Antibody Fv mutations against a histidine-containing phosphotransfer protein

The target is a histidine-containing phosphotransfer protein from Myrtoideae.

Target sequence: MMDLINSFLRDGDNSMRDLADLLNARNVDFTKVTTAAHLIKGGGNSLGGCRVVAAARALINASFDQDKLRCETSHEWVVNEYYHFRDILRTLYQMERAVINNESRRRG

Starting Fv, numbered sequentially along each chain: VH: DVQLQESGPSLVKPSQTLSLTCSVTGDSVRSNVWSWIRKFPGNRLEYMGYVDPEDFPYYNPSLKSRISITRDTSKNQYYLDLNSVTTEDTATYYCANFAGRYWGQGTLVTVSA VL: DIVLTQSPATLSVTPGNSVSLSCRASQSVANQLHWYQQKSHESPRLLIKAASTRLSGIPSRFSGSGSGTDFTLSINSVETEDFGMYFCQQNMYYPSTFGGGTKLEIK

Modelled complex:
């Protein structure tokens, strides 16, 4: 659980930067946009983030259509849902870490 | 060439429902995320909520029991319903896309007996 | 809710001079801070997204900077068409919130 959360947050934070750069480029590389969005969608599915999955799917669909304006809106929605989900996941991570620390003290 | 236009009544009585329409041209309501924002007298802006392609709408908690945002993709329109209005709901109401690039011109709604 | 505090409330400037407008968030919003201009009887106009990304068609005299809690909109060599209200918006956390605005007016 903690390894999955930590991996998703690292990949997600990187994807937020990558998507911003890709979508600000004069010529949008829609293949790379789709790849980044699929990473968010896959991680969201694994961790139960239904809202971030919906936002990622909207970006994937916009990217498939090469619709730059819809990509802009969908990207903003992905960013919004990702950071909201990230706060939820950080809370879960802190709770899991506290449980592990308590078990270590009991053994020590 | 995306354009948004608000329409609806300019005067609503207290306790009634405020109902507004946003008509969209140059982009599809079906596949995008669309917002309502209002500006009170005194220049305070409030984000009211949005409707999305997959039925994960968001409503500001301050309005959650009173607000509904819906869409009609065949008309390329989306809607604001705000129930049980008071004079504190007097504001200019804007429709906008989620990214904030495109805004309607705004419509002033006055809530008065 | 995340409070965005804009300062000053009013900024009087002679055209040709440069100004900086401040937006401070009650907690970090990373770079998810947007700047809007609104002139009398007009809709808000998005100038800067994600703290520093100027939109196409926005004059280069507008620039944004900052991250976390402290953000600045700079206008180099203010022109007469720049007078009006300026708002910041965070869209990182629910609910999205706006600052109280800075009125830019002729001195």
């Amino acid at each position: 659980m903690m390894d999955l959360i930590n991996s998703f947050l690292r990949d997600g934070d990187n994807s937020m930067r990558d998507l911003a750069d890709l979508l600000n480029a004069r010529n949008v590389d829609f293949t790379k946009v789709t790849t980044a969005a699929h990473l968010i969608k896959g991680g969201g599915n694994s961790l139960g983030g239904c809202r971030v999955v919906a936002a990622a799917r909207a970006l994937i669909n916009a990217s498939f259509d090469q619709d730059k304006l819809r990509c802009e809106t969908s990207h903003e929605w992905v960013v919004n849902e990702y950071y909201h989900f990230r706060d939820i996941l950080r809370t879960l991570y802190q709770m899991e870490r506290a449980v592990i620390n308590n078990e270590s003290r009991r053994r020590g | 060439d995306v354009q948004l236009q608000e329409s609806g009544p300019s005067l609503v009585k207290p306790s009634q429902t405020l109902s507004l329409t946003c008509s969209v041209t140059g982009d599809s309501v079906r596949s995008n995320v669309w917002s309502w924002i209002r500006k009170f007298p005194g220049n305070r802006l409030e984000y009211m909520g949005y409707v999305d392609p997959e039925d994960f709408p968001y409503y500001n908690p301050s309005l959650k029991s009173r607000i509904s945002i819906t869409r009609d993709t065949s008309k390329n329109q989306y809607y604001l319903d705000l129930n049980s209005v008071t004079t504190e709901d007097t504001a200019t109401y804007y429709c906008a896309n989620f990214a904030g690039r495109y805004w309607g011109q705004g419509t002033l709604v006055t809530v008065s007996a | 809710d995340i409070v965005l505090t804009q300062s000053p409330a009013t900024l009087s400037v002679t055209p040709g001079n440069s100004v900086s407008l401040s937006c401070r968030a009650s907690q970090s919003v990373a770079n998810q801070l947007h700047w809007y201009q609104q002139k009398s009887h007009e809709s808000p106009r998005l100038l800067i997204k994600a703290a520093s990304t100027r939109l196409s068609g926005i004059p280069s005299r507008f620039s944004g900077s900052g991250s976390g809690t402290d953000f600045t909109l700079s206008i180099n060599s203010v022109e007469t068409e720049d007078f009006g209200m300026y708002f910041c918006q965070q869209n990182m956390y629910y609910p999205s919130t706006f600052g109280g605005g800075t009125k830019l007016e002729i001195k």

All structures and binding outcomes here are computed predictions, not measurements.

The first design, heavy-chain Asn32Gly + Phe56Leu + light-chain Met92Asn, ranks far lower than the start. The original residues touch target Arg70, the Cys50/Arg51/Ala54 patch and Tyr83, respectively. The mutant cannot be placed reliably, and no single mutation can be blamed.

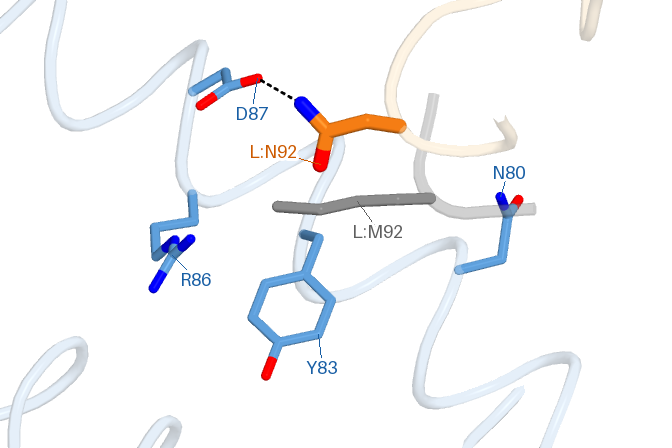
Light-chain Met92Asn, old side chain gray and new orange, with target Asn80, Tyr83, Arg86 and Asp87 in blue. The close-ups each come from a single predicted structure, whose polar contacts are dashed; the text follows the consensus of the predictions, so the two can differ.

Heavy-chain Val33Ile is predicted to be neutral. Isoleucine keeps valine's contact with target Trp77 and also reaches Thr73, while heavy-chain Glu54 slips off target Ala54. The start remains the running best.

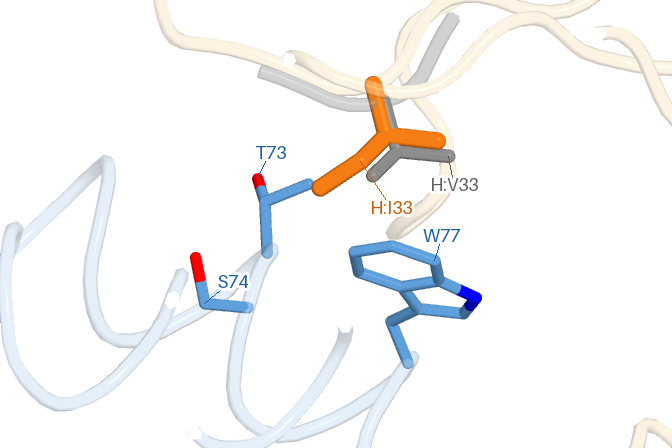
Heavy-chain Val33Ile beside target Thr73 and Trp77.

Heavy-chain Phe56Glu + Phe98Ser + light-chain Tyr94Gln is strongly disfavored by the calculation, and no dependable complex emerges. Besides the Phe56 ring, it removes Phe98, which rests on target Glu76, Trp77 and Asn80, and Tyr94, which hydrogen-bonds to target Asn80 and Glu81. Smaller polar side chains probably cannot replace so much aromatic surface.

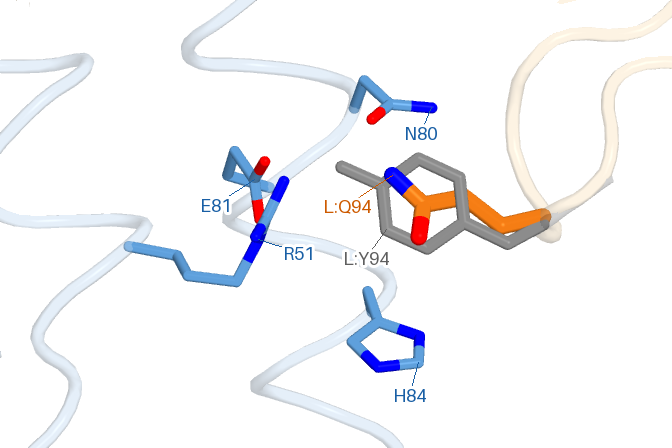
Light-chain Tyr94Gln overlaid on the earlier pose, with target Asn80, Glu81 and His84.

With heavy-chain Val33Met + Phe56Met, predicted binding is reduced. Met33 touches target Thr73 and Trp77, as isoleucine does, but Met56 only grazes target Arg51, giving up phenylalanine's packing and backbone hydrogen bond. Hydrogen bonds to target Thr73 and Glu76 also vanish elsewhere, which may add to the cost.

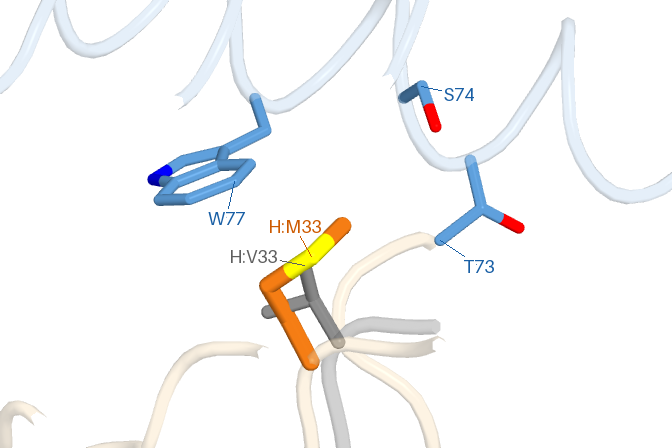
Heavy-chain Val33Met near target Thr73 and Trp77.

Light-chain Met92Leu ranks lower. Both side chains lie against target Tyr83, so the contacts do not explain the drop.

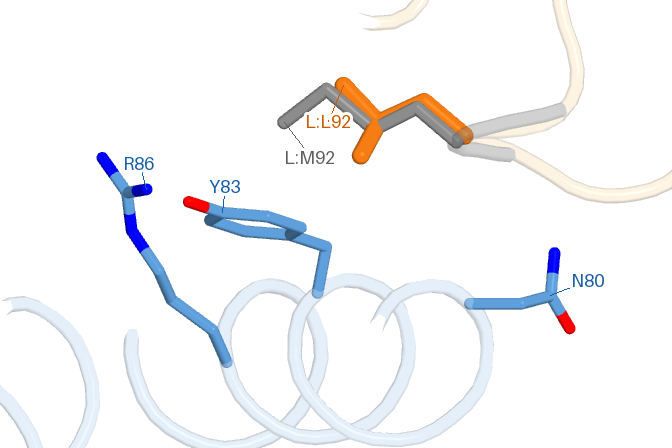
Light-chain Met92Leu with target Tyr83 and Arg86.

Heavy-chain Val33Phe + Tyr50Asp is predicted to be very harmful and leaves the binding geometry uncertain. Tyr50 hydrogen-bonds to target Arg51, Trp77 and Glu81, and joins Val33 against the tryptophan. A short aspartate probably cannot span that network, and phenylalanine may crowd it.

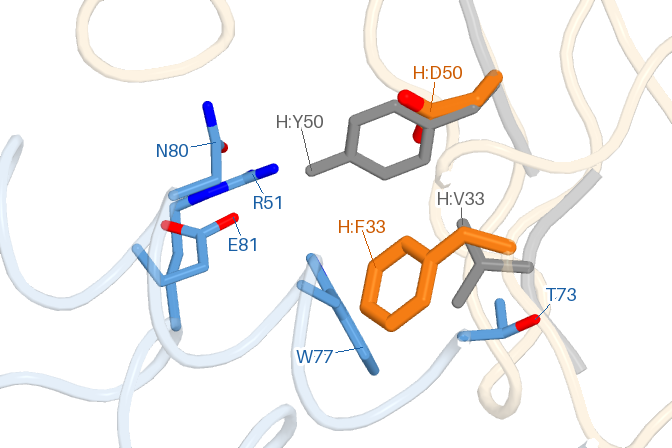
Heavy-chain Val33Phe + Tyr50Asp overlaid on the earlier pose, with target Arg51, Trp77 and Glu81.

Light-chain Gln32Arg + Tyr93His improves predicted binding and becomes the running best. Where glutamine touches only target Val79, arginine adds a salt bridge to Glu76 and packing against Tyr83. His93 turns a packing contact with target Asp87 into a hydrogen bond. Either or both may help by pairing with these acids, despite lost hydrogen bonds from light-chain His34 and Asn91.

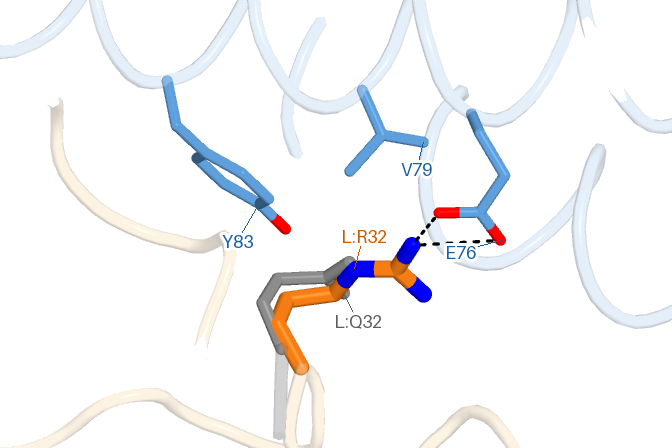
Light-chain Gln32Arg with target Glu76, Val79 and Tyr83.

The calculation disfavors heavy-chain Pro53Tyr. Tyrosine keeps the contact with target Trp77, reaches Ala58 and hydrogen-bonds to Ser74, but other heavy-chain residues lose contacts with target Arg70 and Ala54. Proline's hold on the loop shape may matter more than added contact.

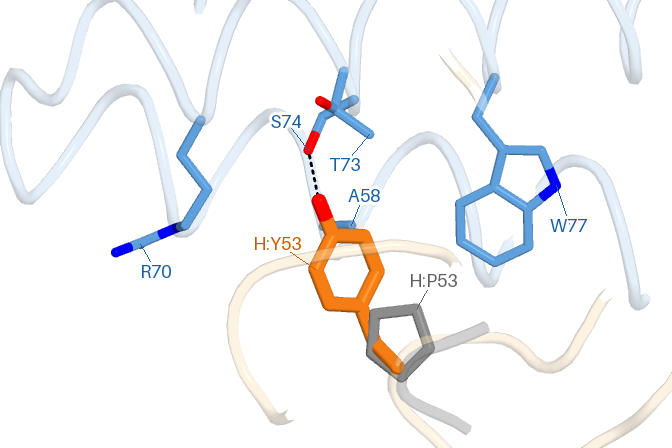
Heavy-chain Pro53Tyr among target Ala58, Ser74 and Trp77.

Heavy-chain Ser31Tyr + Tyr58Ser + Phe98His sharply reduces predicted binding. Tyr31 meets target Arg70 more faintly than serine, and position 58 remains marginal to target Arg51. His98 keeps target Glu76 and Trp77 but loses Asn80, while heavy-chain Tyr50 loses its hydrogen bonds to target Arg51 and Trp77. This disturbed center is a plausible cause.

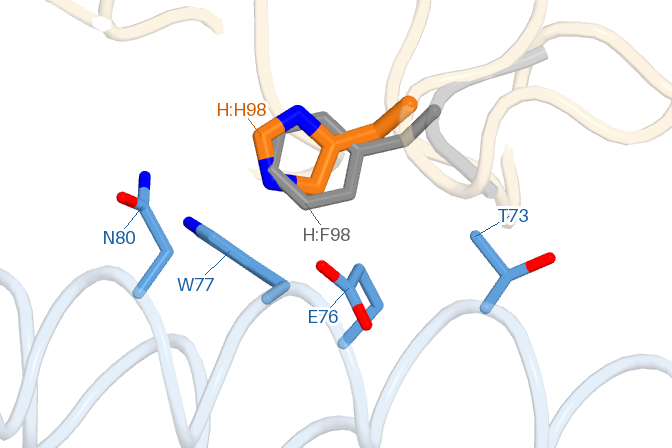
Heavy-chain Phe98His facing target Glu76, Trp77 and Asn80.

Heavy-chain Pro53Ala + Phe98Leu + light-chain Tyr94Val is predicted to be deleterious. Ala53 and Leu98 keep their predecessors' partners, but the short Val94 retains only target His84, losing Asn80 and Glu81. Heavy-chain Tyr50 again sheds hydrogen bonds, and heavy-chain Asp52 gains a salt bridge to target Arg51 while nearing the like-charged Glu81. The polar network appears less well satisfied.

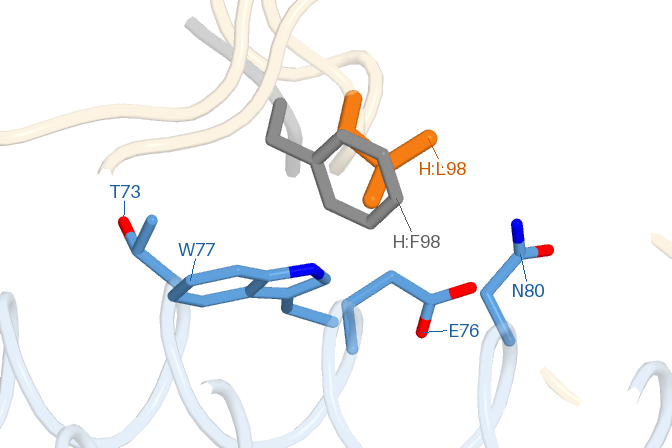
Heavy-chain Phe98Leu facing target Glu76, Trp77 and Asn80.

Heavy-chain Phe56Leu alone ranks higher and is carried forward. In this background both residues simply make a backbone hydrogen bond to target Arg51, leaving the gain unexplained. It suggests that the first design suffers from its other mutations or from the combination.

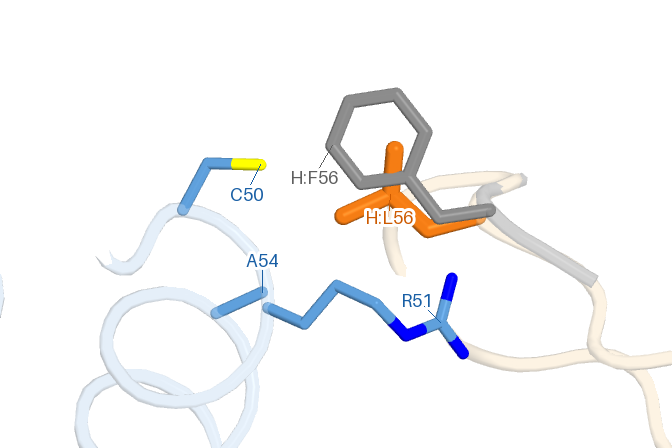
Heavy-chain Phe56Leu beside target Cys50, Arg51 and Ala54.

Heavy-chain Asn97Leu leaves predicted binding essentially unchanged and is not kept. A hydrogen bond to target Thr73 gives way to packing against Leu69 and Thr73, apparently an even trade.

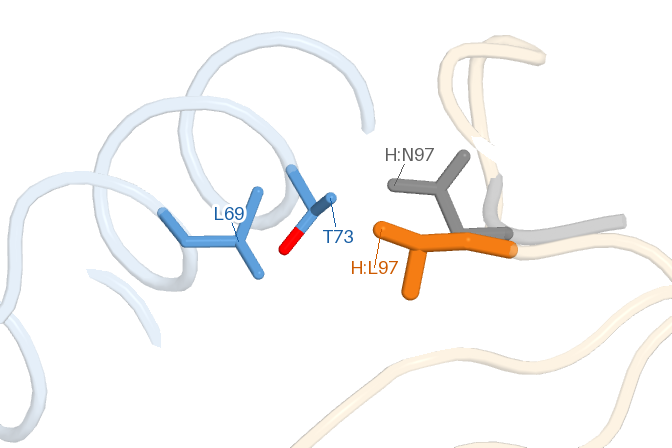
Heavy-chain Asn97Leu with target Leu69 and Thr73.

Heavy-chain Ser31Tyr + light-chain His34Phe + Asn91Arg is favored by the calculation and becomes the running best. Tyr31 contacts target Arg70, as serine does. His34 and Asn91 only skim target Glu76, whereas Phe34 presses against it and Arg91 forms a salt bridge with it. Surrounding this glutamate more fully is a likely explanation, though none of these mutations is tested alone.

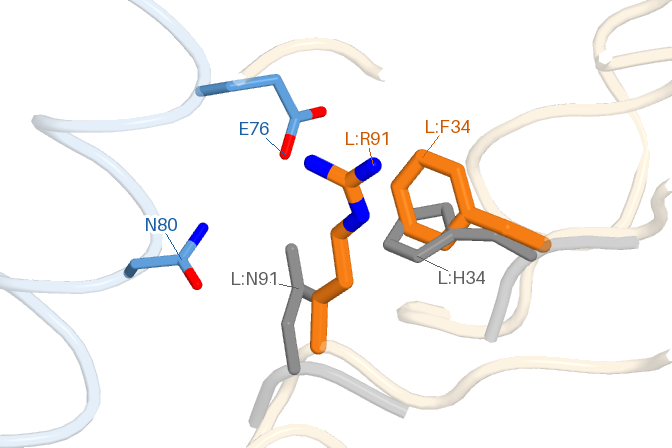
Light-chain His34Phe + Asn91Arg with target Glu76 and Asn80.

Heavy-chain Leu56Val + light-chain Arg32Ile + Phe34Arg ranks far lower. Ile32 keeps target Tyr83 but loses Val79 and the Glu76 salt bridge, while Arg34 forms its own bridge to that glutamate. Val56 and heavy-chain Tyr50 both lose their hydrogen bonds to target Arg51. The relocated charge seemingly cannot offset these losses.

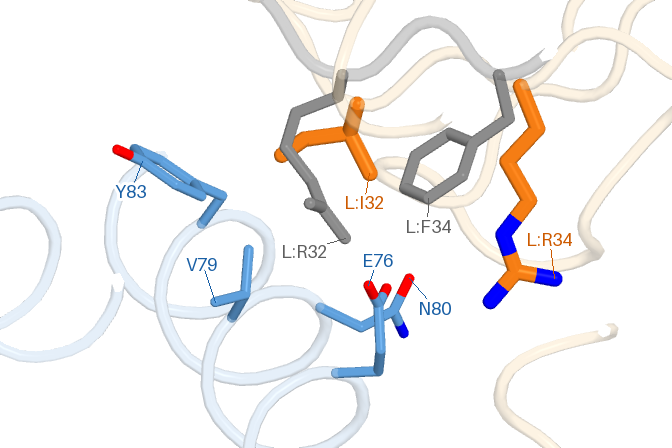
Light-chain Arg32Ile + Phe34Arg near target Glu76, Val79 and Tyr83.

Light-chain Arg91Pro is predicted to be highly deleterious. Proline makes a backbone hydrogen bond to target Asn80 but forfeits the Glu76 salt bridge, and heavy-chain contacts with target Leu69, Glu72 and Trp77 fall away. This supports a role for the charge, although proline may also distort the loop.

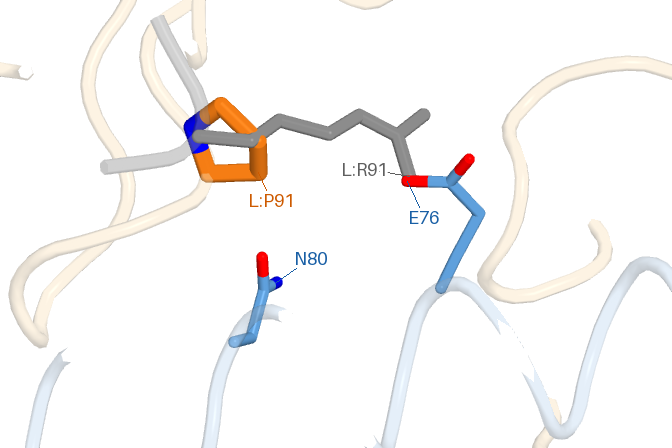
Light-chain Arg91Pro with target Glu76 and Asn80.

After light-chain Tyr94Trp, predicted binding is reduced. Tryptophan stays on target His84 and adds a backbone hydrogen bond there, but loses the Asn80 packing and Glu81 hydrogen bond. A larger ring without the hydroxyl seems a poor substitute.

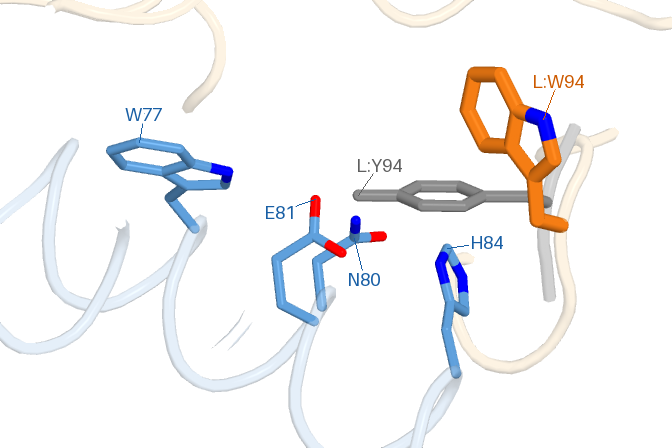
Light-chain Tyr94Trp among target Asn80, Glu81 and His84.

Heavy-chain Tyr31Ile + light-chain Arg32Lys is disfavored. Ile31 still touches target Arg70, but Lys32 keeps only target Val79, losing Glu76 and Tyr83. Arginine's reach and flat guanidinium group may matter beyond its charge, though the two mutations are not separated.

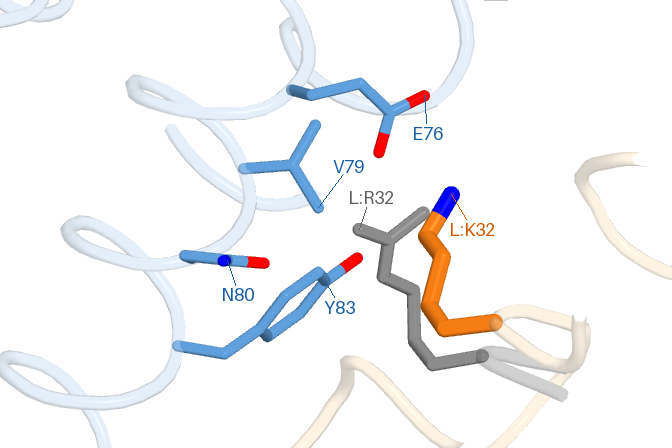
Light-chain Arg32Lys beside target Glu76, Val79 and Tyr83.

Light-chain Lys49Ile is predicted to be harmless but is not adopted. This framework position loses its salt bridge to target Glu72 and finds no lasting partner. The bridge may be dispensable because heavy-chain Arg101 also pairs with that glutamate.

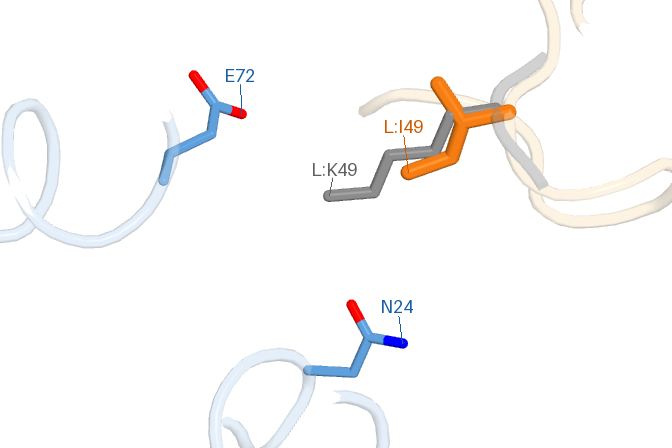
Light-chain Lys49Ile with target Asn24 and Glu72.

The overall best design carries heavy-chain Ser31Tyr + Phe56Leu and light-chain Gln32Arg + His34Phe + Asn91Arg + Tyr93His. It ranks far higher than the start, and its interface is modelled with confidence.

Final sequence: VH: DVQLQESGPSLVKPSQTLSLTCSVTGDSVRYNVWSWIRKFPGNRLEYMGYVDPEDLPYYNPSLKSRISITRDTSKNQYYLDLNSVTTEDTATYYCANFAGRYWGQGTLVTVSA VL: DIVLTQSPATLSVTPGNSVSLSCRASQSVANRLFWYQQKSHESPRLLIKAASTRLSGIPSRFSGSGSGTDFTLSINSVETEDFGMYFCQQRMHYPSTFGGGTKLEIK

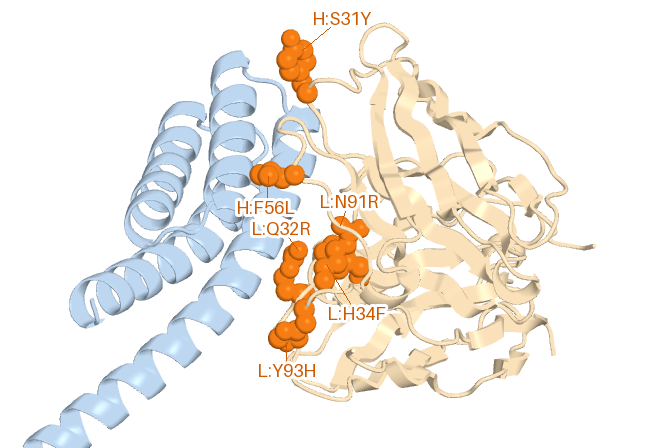
The final complex, target pale blue and binder pale orange, with side chains that differ from the start as orange spheres.

The predictions favor a binder that meets target Glu76 with arginines at light-chain 32 and 91, accompanied by Phe34, with light-chain His93 hydrogen-bonding to target Asp87. They also favor an aromatic center over target Trp77, Asn80 and Glu81, made of heavy-chain Tyr50 and Phe98 and light-chain Tyr94, though only Tyr94 is tested singly. Single mutations support proline at heavy-chain 53, leucine at heavy-chain 56 and methionine at light-chain 92.

There is some freedom: isoleucine at heavy-chain 33 or light-chain 49, or leucine at heavy-chain 97, is predicted to be neutral. The calculations argue against shortening the light-chain arginines, swapping the central aromatics for smaller or more polar residues, and adding bulk at heavy-chain 53 or light-chain 94. Designs that break the hydrogen bonds of heavy-chain Tyr50 consistently rank lower, even when they gain a salt bridge elsewhere.